The starting design was an antibody Fv set against a DUF4325 domain-containing protein from Bacteroidaceae, with loops from both the heavy and light chains on the target. All the structures and outcomes described here were predicted by computer, and none was measured in a lab.

The target sequence, which may be one domain of the protein: MNEMIKLYDLFGTEIRSRSNADVLREKILDCNISIIDLSQITFISRSFADELCNLSESENIKIYNAKGIVKNMLSIVSESRKNKRIRKTDNAEMKEFSDFKSLSNFLSTIS

The starting Fv: VH: QVQLVQSGAEVKKPGASVKVSCKAFGYTFTKYDIHWVRQAPGQGLEWVGWILPNDGDTNYAQKFQGRVTMTRDTSISTAYMELSRLRSDDTAVYYCARTATPDPWLDNLGYWGQGTMVTVSS VL: DIQMTQSPSSVSASVGDRVTIACRASQSIDDDLNWYQQRPGKAPQLLIYAANKLQSGVPSRFSGSGSGTDFTLTINSLQPEDFATYYCQQGNDPHSTFGGGTKLEIK

In silico complex, binder last:
Amino acid sequence: MNEMIKLYDLFGTEIRSRSNADVLREKILDCNISIIDLSQITFISRSFADELCNLSESENIKIYNAKGIVKNMLSIVSESRKNKRIRKTDNAEMKEFSDFKSLSNFLSTIS
Amino acid sequence: QVQLVQSGAEVKKPGASVKVSCKAFGYTFTKYDIHWVRQAPGQGLEWVGWILPNDGDTNYAQKFQGRVTMTRDTSISTAYMELSRLRSDDTAVYYCARTATPDPWLDNLGYWGQGTMVTVSS
Amino acid sequence: DIQMTQSPSSVSASVGDRVTIACRASQSIDDDLNWYQQRPGKAPQLLIYAANKLQSGVPSRFSGSGSGTDFTLTINSLQPEDFATYYCQQGNDPHSTFGGGTKLEIK
Repeated sequence: MNEMIKLYDLFGTEIRSRSNADVLREKILDCNISIIDLSQITFISRSFADELCNLSESENIKIYNAKGIVKNMLSIVSESRKNKRIRKTDNAEMKEFSDFKSLSNFLSTIS
Repeated sequence: QVQLVQSGAEVKKPGASVKVSCKAFGYTFTKYDIHWVRQAPGQGLEWVGWILPNDGDTNYAQKFQGRVTMTRDTSISTAYMELSRLRSDDTAVYYCARTATPDPWLDNLGYWGQGTMVTVSS
Repeated sequence: DIQMTQSPSSVSASVGDRVTIACRASQSIDDDLNWYQQRPGKAPQLLIYAANKLQSGVPSRFSGSGSGTDFTLTINSLQPEDFATYYCQQGNDPHSTFGGGTKLEIK
């Protein structure tokens, strides 16, 4: 059974500090949280959004109810992280992208 | 090339259970969510739930809570959906689908299995 | 759960026509709206995600618009392969839901 946590209950409407991600990570691990609910959150900083992305890669979580500025910040950070990841793998796998199909398949897994 | 291959059609009687498999190819199985969606004959799409293959955590539509169990075997990159206490209105094609990207805030189903027809009749 | 209402339930059109399909959510879903195409006997295919973003490989004649509760899918210059059923889906709530579908038929 999955557990959900509402960030509003922890942080109120605005989350501005990267250190709040440490509080969240502790809760996720202690309570086996799999869903993060962003209802009533009106702002997150870029640094917190980056930590949410880090958490989603290291823990099994889903994020729901992101809206407005919060959704936009998550999208911006996610796109920034994808661009960095593409540059890294391009160098490491350059000789294996010898045909368009292989490159197209790779790009489809990150969009 | 990403591909999801499902098990074959099933015919069941009311009260029985069915377990549908979905074998994944062409990507890292644990990095993407697997959703299950069904479609009764001549009807629309109905979301059943998702499984996070890395740790096996699940989320089910309320309608199926208590009757559906989603599992996976990461060693063979295969997801499963089991539906119990079958009724005639469970007759449907059952699809597995993977999200298009690994983003945890997107449930955009980019890759679909071919579907598994489950027929429940007396 | 968030209810998704599609309209019309069916539409008849000719090759070359412009068609608009509507989807309405029972509460705000911001831009978490996906559009799918399902041809007879086939699995659905993702067309549009995040309300207006075109999925890779989808022809540019497809476009999406809207936010909040009201969304549209537009198909410019219909092609023979576009005669199919179209579904919207919200992913804003942990319990995702689909609209009832719009069947696009050849006139």

Residues are numbered sequentially along each chain, not by an antibody scheme. The interface centred on a target strand carrying Lys62, Ile63 and Tyr64. Heavy Asp33 and Asp107 formed salt bridges with target Lys62, while heavy Trp50 and Leu52 lay against that lysine. Heavy Pro104 paired its backbone with that of target Ile63, and heavy Trp105 reached the target's helices at Cys53, Leu74 and Ser78. On one flank, heavy CDR2 met the target loop at Asn60. On the other, light Asp31 and Asp32 formed salt bridges with target Lys71.

The first design changed heavy Asp55 to Tyr. The aspartate, in CDR2, had rested against target Asn60 and hydrogen-bonded to it. Computed binding went up, and this became the running best. The tyrosine gave up the hydrogen bond but lay against both Glu59 and Asn60 of the target, while light Asn92 moved a hydrogen bond from target Asn65 to the backbone of target Ala66. Removing a negative charge beside a glutamate probably helped, and the ring's broad surface may have too.

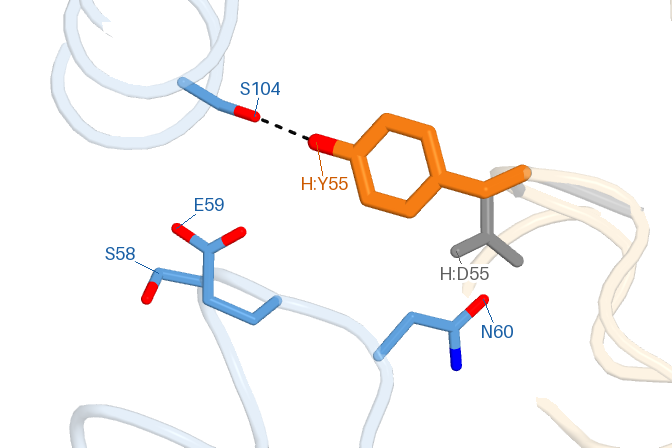
Heavy Asp55 to Tyr, with the old binder laid onto the new pose, showing the old side chain in gray, the new one in orange and target Ser58, Glu59, Asn60 and Ser104 in blue. Throughout, dashed lines are the polar contacts of just the one model drawn; the description keeps to bonds found in a majority of the models.

Next door, a design changed heavy Asn54 to Phe. The asparagine had touched target Asn60 and bonded to it through its own backbone. Computed binding went down sharply, and the change was dropped. No reliable pose emerged, so contacts could not explain the loss. A bulky ring may have suited this bend of the loop less well than a small polar residue.

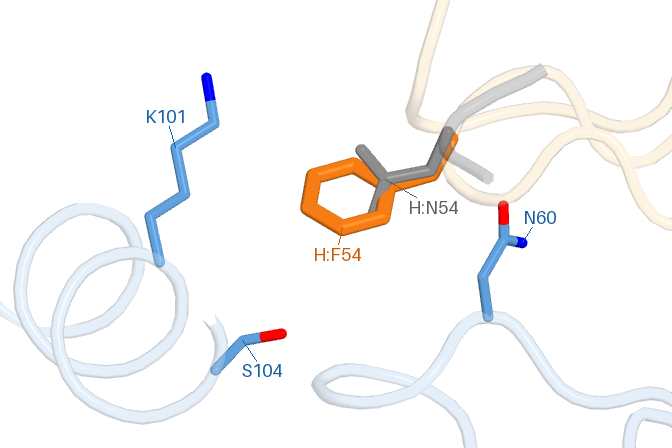
Heavy Asn54 to Phe, overlaid on the earlier design's pose, with target Asn60, Lys101 and Ser104.

Another design changed light Asp32 to Glu, lengthening a CDR1 side chain that had formed a salt bridge with target Lys71. Computed binding fell far below the running best, and the Fv could not be placed with confidence. Since the charge was the same, the likely lesson was that reach mattered here, down to a single methylene group.

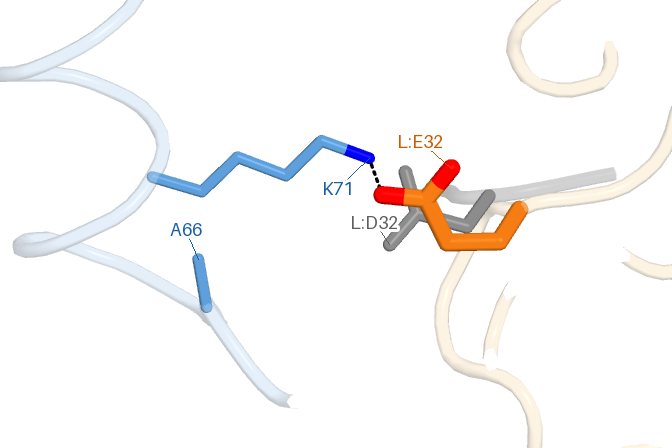
Light Asp32 to Glu, with target Ala66 and Lys71.

Heavy Asn59 to Leu altered a CDR2 residue that had only grazed target Asn2 and Ile35. The result was a large drop in computed binding, with no trustworthy pose. Such faint contacts did not account for it, though the polar amide may have had a role within the antibody itself.

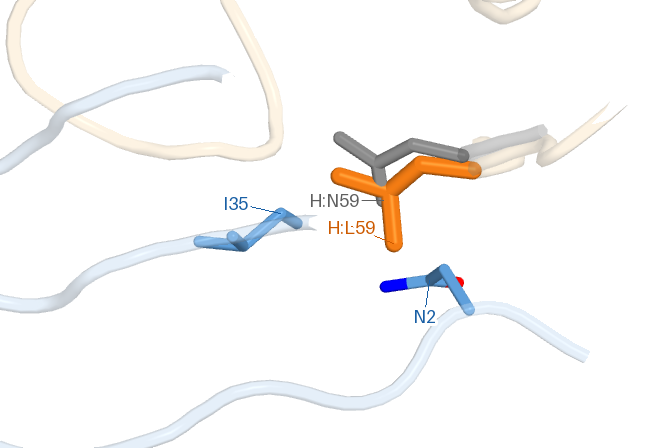
Heavy Asn59 to Leu, laid onto the earlier design's pose, with target Asn2 and Ile35.

One design paired heavy Leu52 to Phe with light Pro94 to Ser. The leucine, in heavy CDR2, had sat against target Asn60 and Lys62, and the proline, in light CDR3, against target Tyr64. Computed binding went down steeply, and the arrangement of the complex was uncertain. The larger ring might have crowded the target, or the serine might have loosened its loop, but neither change could be singled out.

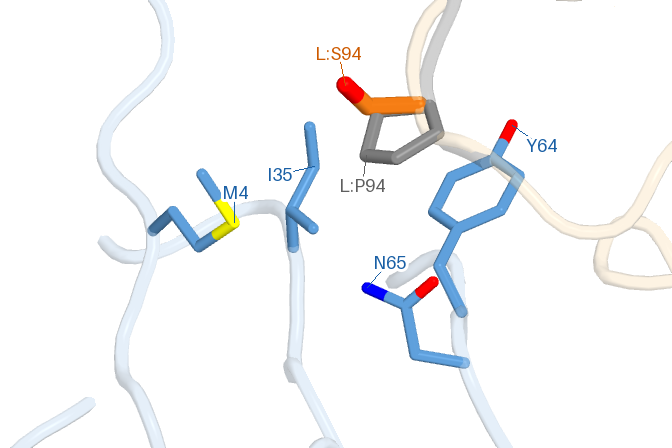
Light Pro94 to Ser, superimposed on the earlier design's pose, with target Met4, Ile35, Tyr64 and Asn65.

The next design changed light Asn92 to Gln, in CDR3. The asparagine had shared a backbone hydrogen bond with target Asn65 and had also bonded to target Lys67 and the backbone of target Ala66. Computed binding rose, so light Gln92 joined heavy Tyr55 in the running best. The glutamine kept the bonds to target Asn65 and Ala66, lost the one to Lys67, and settled against Asn65 and Lys67. Its extra length seemed to let it lie along this target loop. Elsewhere, the backbone of heavy Thr58 gained a bond to target Asn2, and that of heavy Asn54 lost its bond to target Asn60.

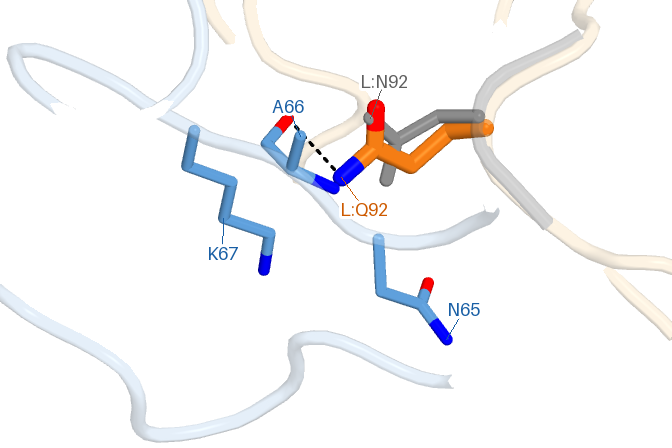
Light Asn92 to Gln, with target Asn65, Ala66 and Lys67.

Heavy Asp57 to Ile replaced a CDR2 residue that had touched target Ser34 and hydrogen-bonded to target Asn60. Computed binding went down by a wide margin. The isoleucine lay against target Asn2 and Ser34 but could not make that bond. Although heavy Asn54 regained its backbone bond, heavy Asp107 no longer pressed against target Tyr64, nor light Asp30 against target Lys67. A branched, greasy side chain in this polar patch may have nudged the whole Fv.

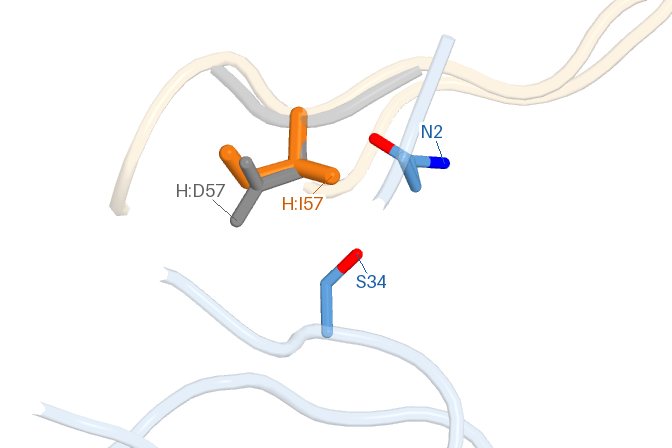
Heavy Asp57 to Ile, with the old binder laid onto the new pose beside target Asn2 and Ser34.

Then came light Asp30 to Asn, in CDR1. The aspartate had leaned on target Lys67 and bonded to the backbone of target Gly68. Computed binding went down, and the running best stood. The asparagine still touched target Lys67 but bonded to the backbone of target Ala66 instead, and heavy Asn54 recovered its bond to target Asn60. Losing a negative charge near the target's lysines was the likely cost.

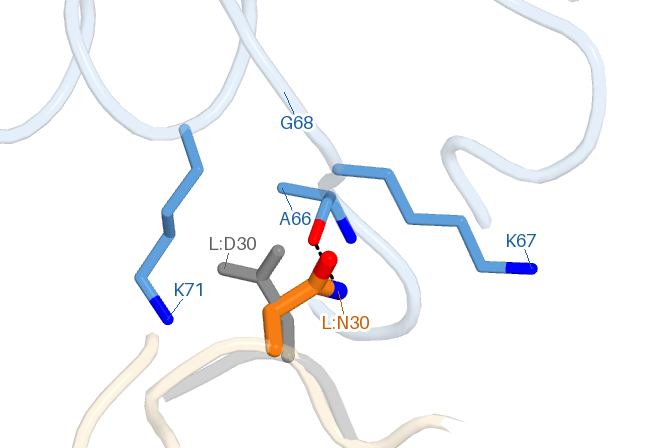
Light Asp30 to Asn, with target Ala66, Lys67, Gly68 and Lys71.

A further design combined heavy Asp33 to Asn with heavy Thr58 to Asn. The aspartate, in CDR1, had lain against target Lys62 in a salt bridge, and the threonine, in CDR2, had bonded through its backbone to target Asn2. Computed binding dropped heavily, leaving no dependable pose. Neutralizing a partner of the lysine was a plausible cause, although the two changes were not tested apart.

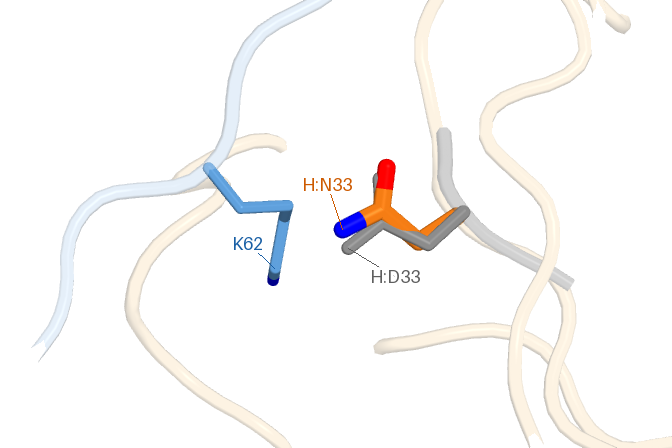
Heavy Asp33 to Asn, overlaid on the earlier design's pose, with target Lys62.

Heavy Asp107 to Asn was tried alone. This CDR3 aspartate had formed a salt bridge with target Lys62, besides touching and hydrogen-bonding to target Tyr64. Computed binding went a long way down. The asparagine made only a hydrogen bond to the lysine, and light Gln92 lost its backbone pairing with target Asn65 and its contact with target Lys67. Because aspartate and asparagine are nearly the same size, the result suggested that this site depended on the charged carboxylate.

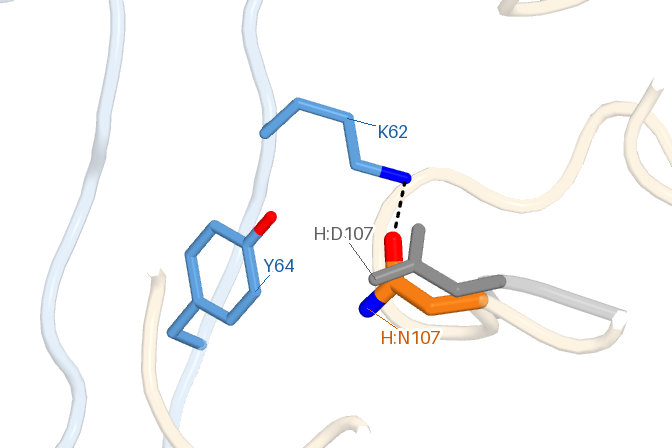
Heavy Asp107 to Asn, with target Lys62 and Tyr64.

In the same loop, a design changed heavy Pro104 to Tyr. The proline had nestled against target Ser56 and Ile63, pairing backbone to backbone with the latter. A steep fall in computed binding followed, and the prediction gave no convincing placement. Tyrosine was probably too large for the space, and it lacked the rigidity with which proline can hold a loop in shape.

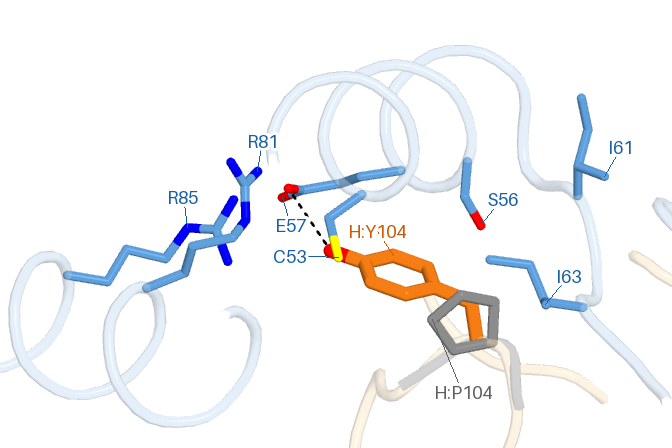
Heavy Pro104 to Tyr, with target Cys53, Ser56, Glu57, Ile61, Ile63, Arg81 and Arg85.

Another design joined heavy Asp33 to Ile with light Pro94 to Ser, replacing a salt bridge partner of target Lys62 and a ring that had rested on target Tyr64. Computed binding was far lower than in the running best, and the pose was unresolved. Losing the charge pair could have done it, but the serine had also appeared in an earlier large loss, so the cause stayed open.

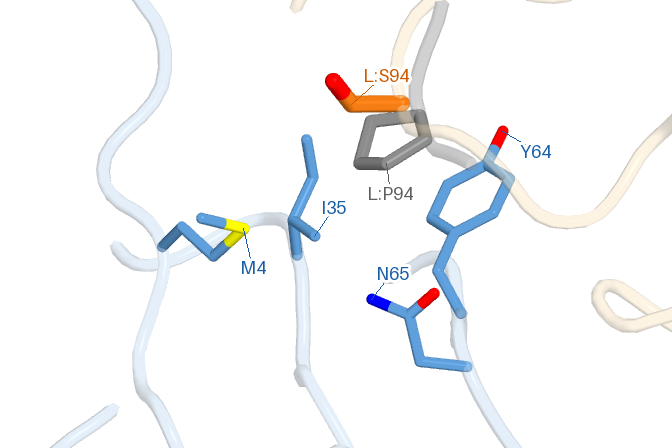
Light Pro94 to Ser, laid onto the earlier design's pose, with target Met4, Ile35, Tyr64 and Asn65.

Heavy Pro102 to Ala changed a CDR3 residue that had made no lasting contact with the target. Computed binding held about level, and the running best kept its proline. The alanine made no persistent contact either, though heavy Asn54 regained its backbone bond to target Asn60. Unlike heavy Pro104, this proline appeared to contribute little to the fit.

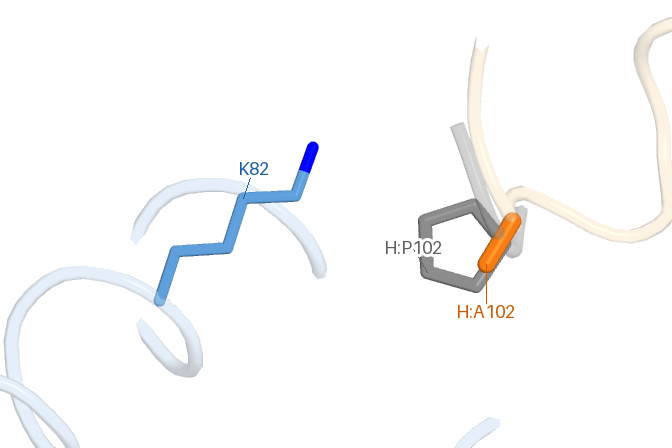
Heavy Pro102 to Ala, with target Lys82.

Heavy Leu52 to His came together with light Gln92 to Ile. The leucine had lain along target Asn60, Ile61 and Lys62, its backbone bonded to Asn60, while the glutamine had held the target loop from Asn65 to Lys67. Computed binding went down greatly, with no reliable structure to inspect. One change made a nonpolar contact polar and the other removed a hydrogen-bonding amide, so either or both might have been responsible.

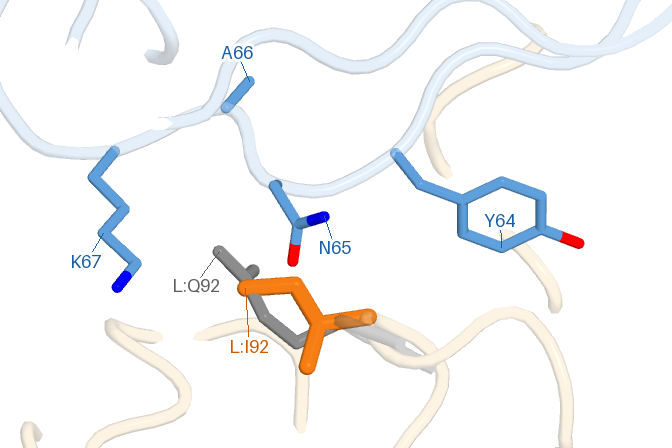
Light Gln92 to Ile, superimposed on the earlier design's pose, with target Tyr64, Asn65, Ala66 and Lys67.

The next design changed heavy Leu106 to Asp, in CDR3. The leucine had engaged the target only through a backbone hydrogen bond to Lys62. Computed binding fell sharply, and the Fv had no well-defined position. That contact alone did not explain the result. The leucine may have supported the loop from within, where a charge would be costly.

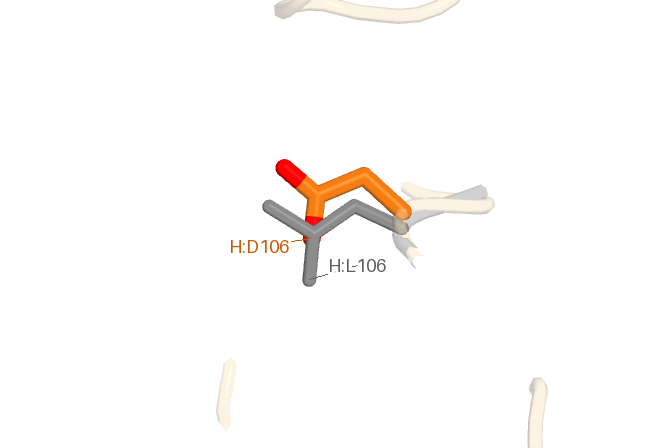
Heavy Leu106 to Asp, with no target residue near enough to be drawn.

Heavy Tyr55 to Lys was paired with light Asp93 to Ser. The tyrosine had lain against target Glu59 and Asn60, and the aspartate, in light CDR3, had just brushed target Tyr64 and Asn65. Computed binding went up, and both changes entered the running best. The lysine rested on target Glu59 and formed a salt bridge with it, while the serine stayed at the fringe. Heavy Asn54 regained its backbone bond to target Asn60, and heavy Thr58 lost its bond to target Asn2. The progression from acidic to neutral to basic at heavy position 55 fitted an attraction to the glutamate, but the serine's share of the gain could not be separated out.

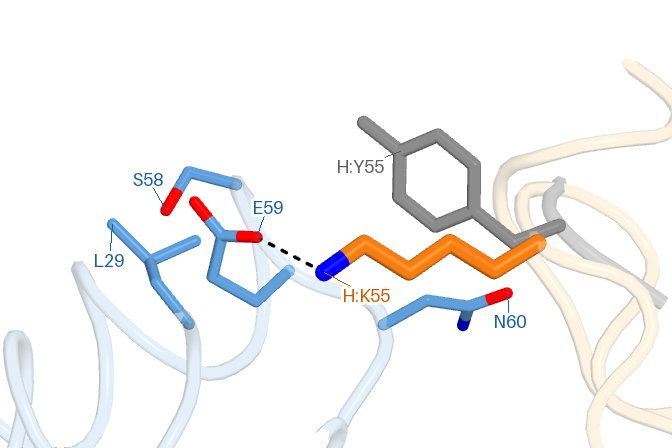
Heavy Tyr55 to Lys, with target Leu29, Ser58, Glu59 and Asn60.

The design carrying heavy Lys55 and light Ser93 was the best overall, with computed binding far above the start and a confidently predicted interface. Its net changes were heavy Asp55 to Lys, light Asn92 to Gln and light Asp93 to Ser.

The final Fv: VH: QVQLVQSGAEVKKPGASVKVSCKAFGYTFTKYDIHWVRQAPGQGLEWVGWILPNKGDTNYAQKFQGRVTMTRDTSISTAYMELSRLRSDDTAVYYCARTATPDPWLDNLGYWGQGTMVTVSS VL: DIQMTQSPSSVSASVGDRVTIACRASQSIDDDLNWYQQRPGKAPQLLIYAANKLQSGVPSRFSGSGSGTDFTLTINSLQPEDFATYYCQQGQSPHSTFGGGTKLEIK

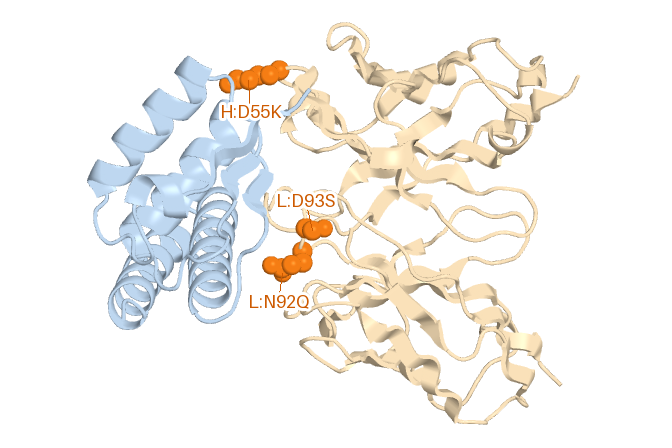
The whole final complex, with the target in pale blue, the binder in pale orange and the side chains that differ from the start as orange spheres.

For this target, the predictions favored aspartates facing its lysines: heavy Asp33 and Asp107 at target Lys62, light Asp31 and Asp32 at target Lys71, and light Asp30 beside target Lys67. Single changes gave the clearest support, since computed binding went down when heavy Asp107 or light Asp30 was neutralized or light Asp32 was lengthened. The modelled interface also rested on a compact proline at heavy 104, along with nonpolar surface from heavy Trp50, Leu52 and Trp105 and light Pro94, although none of those four was changed on its own.

At the edges, the predictions favored glutamine at light 92 and a non-acidic residue at heavy 55 near target Glu59, with lysine doing best in the company of light Ser93. They argued against large rings at heavy 54 and 104, greasy replacements for heavy Asp57 and Asn59, and an acid in place of heavy Leu106.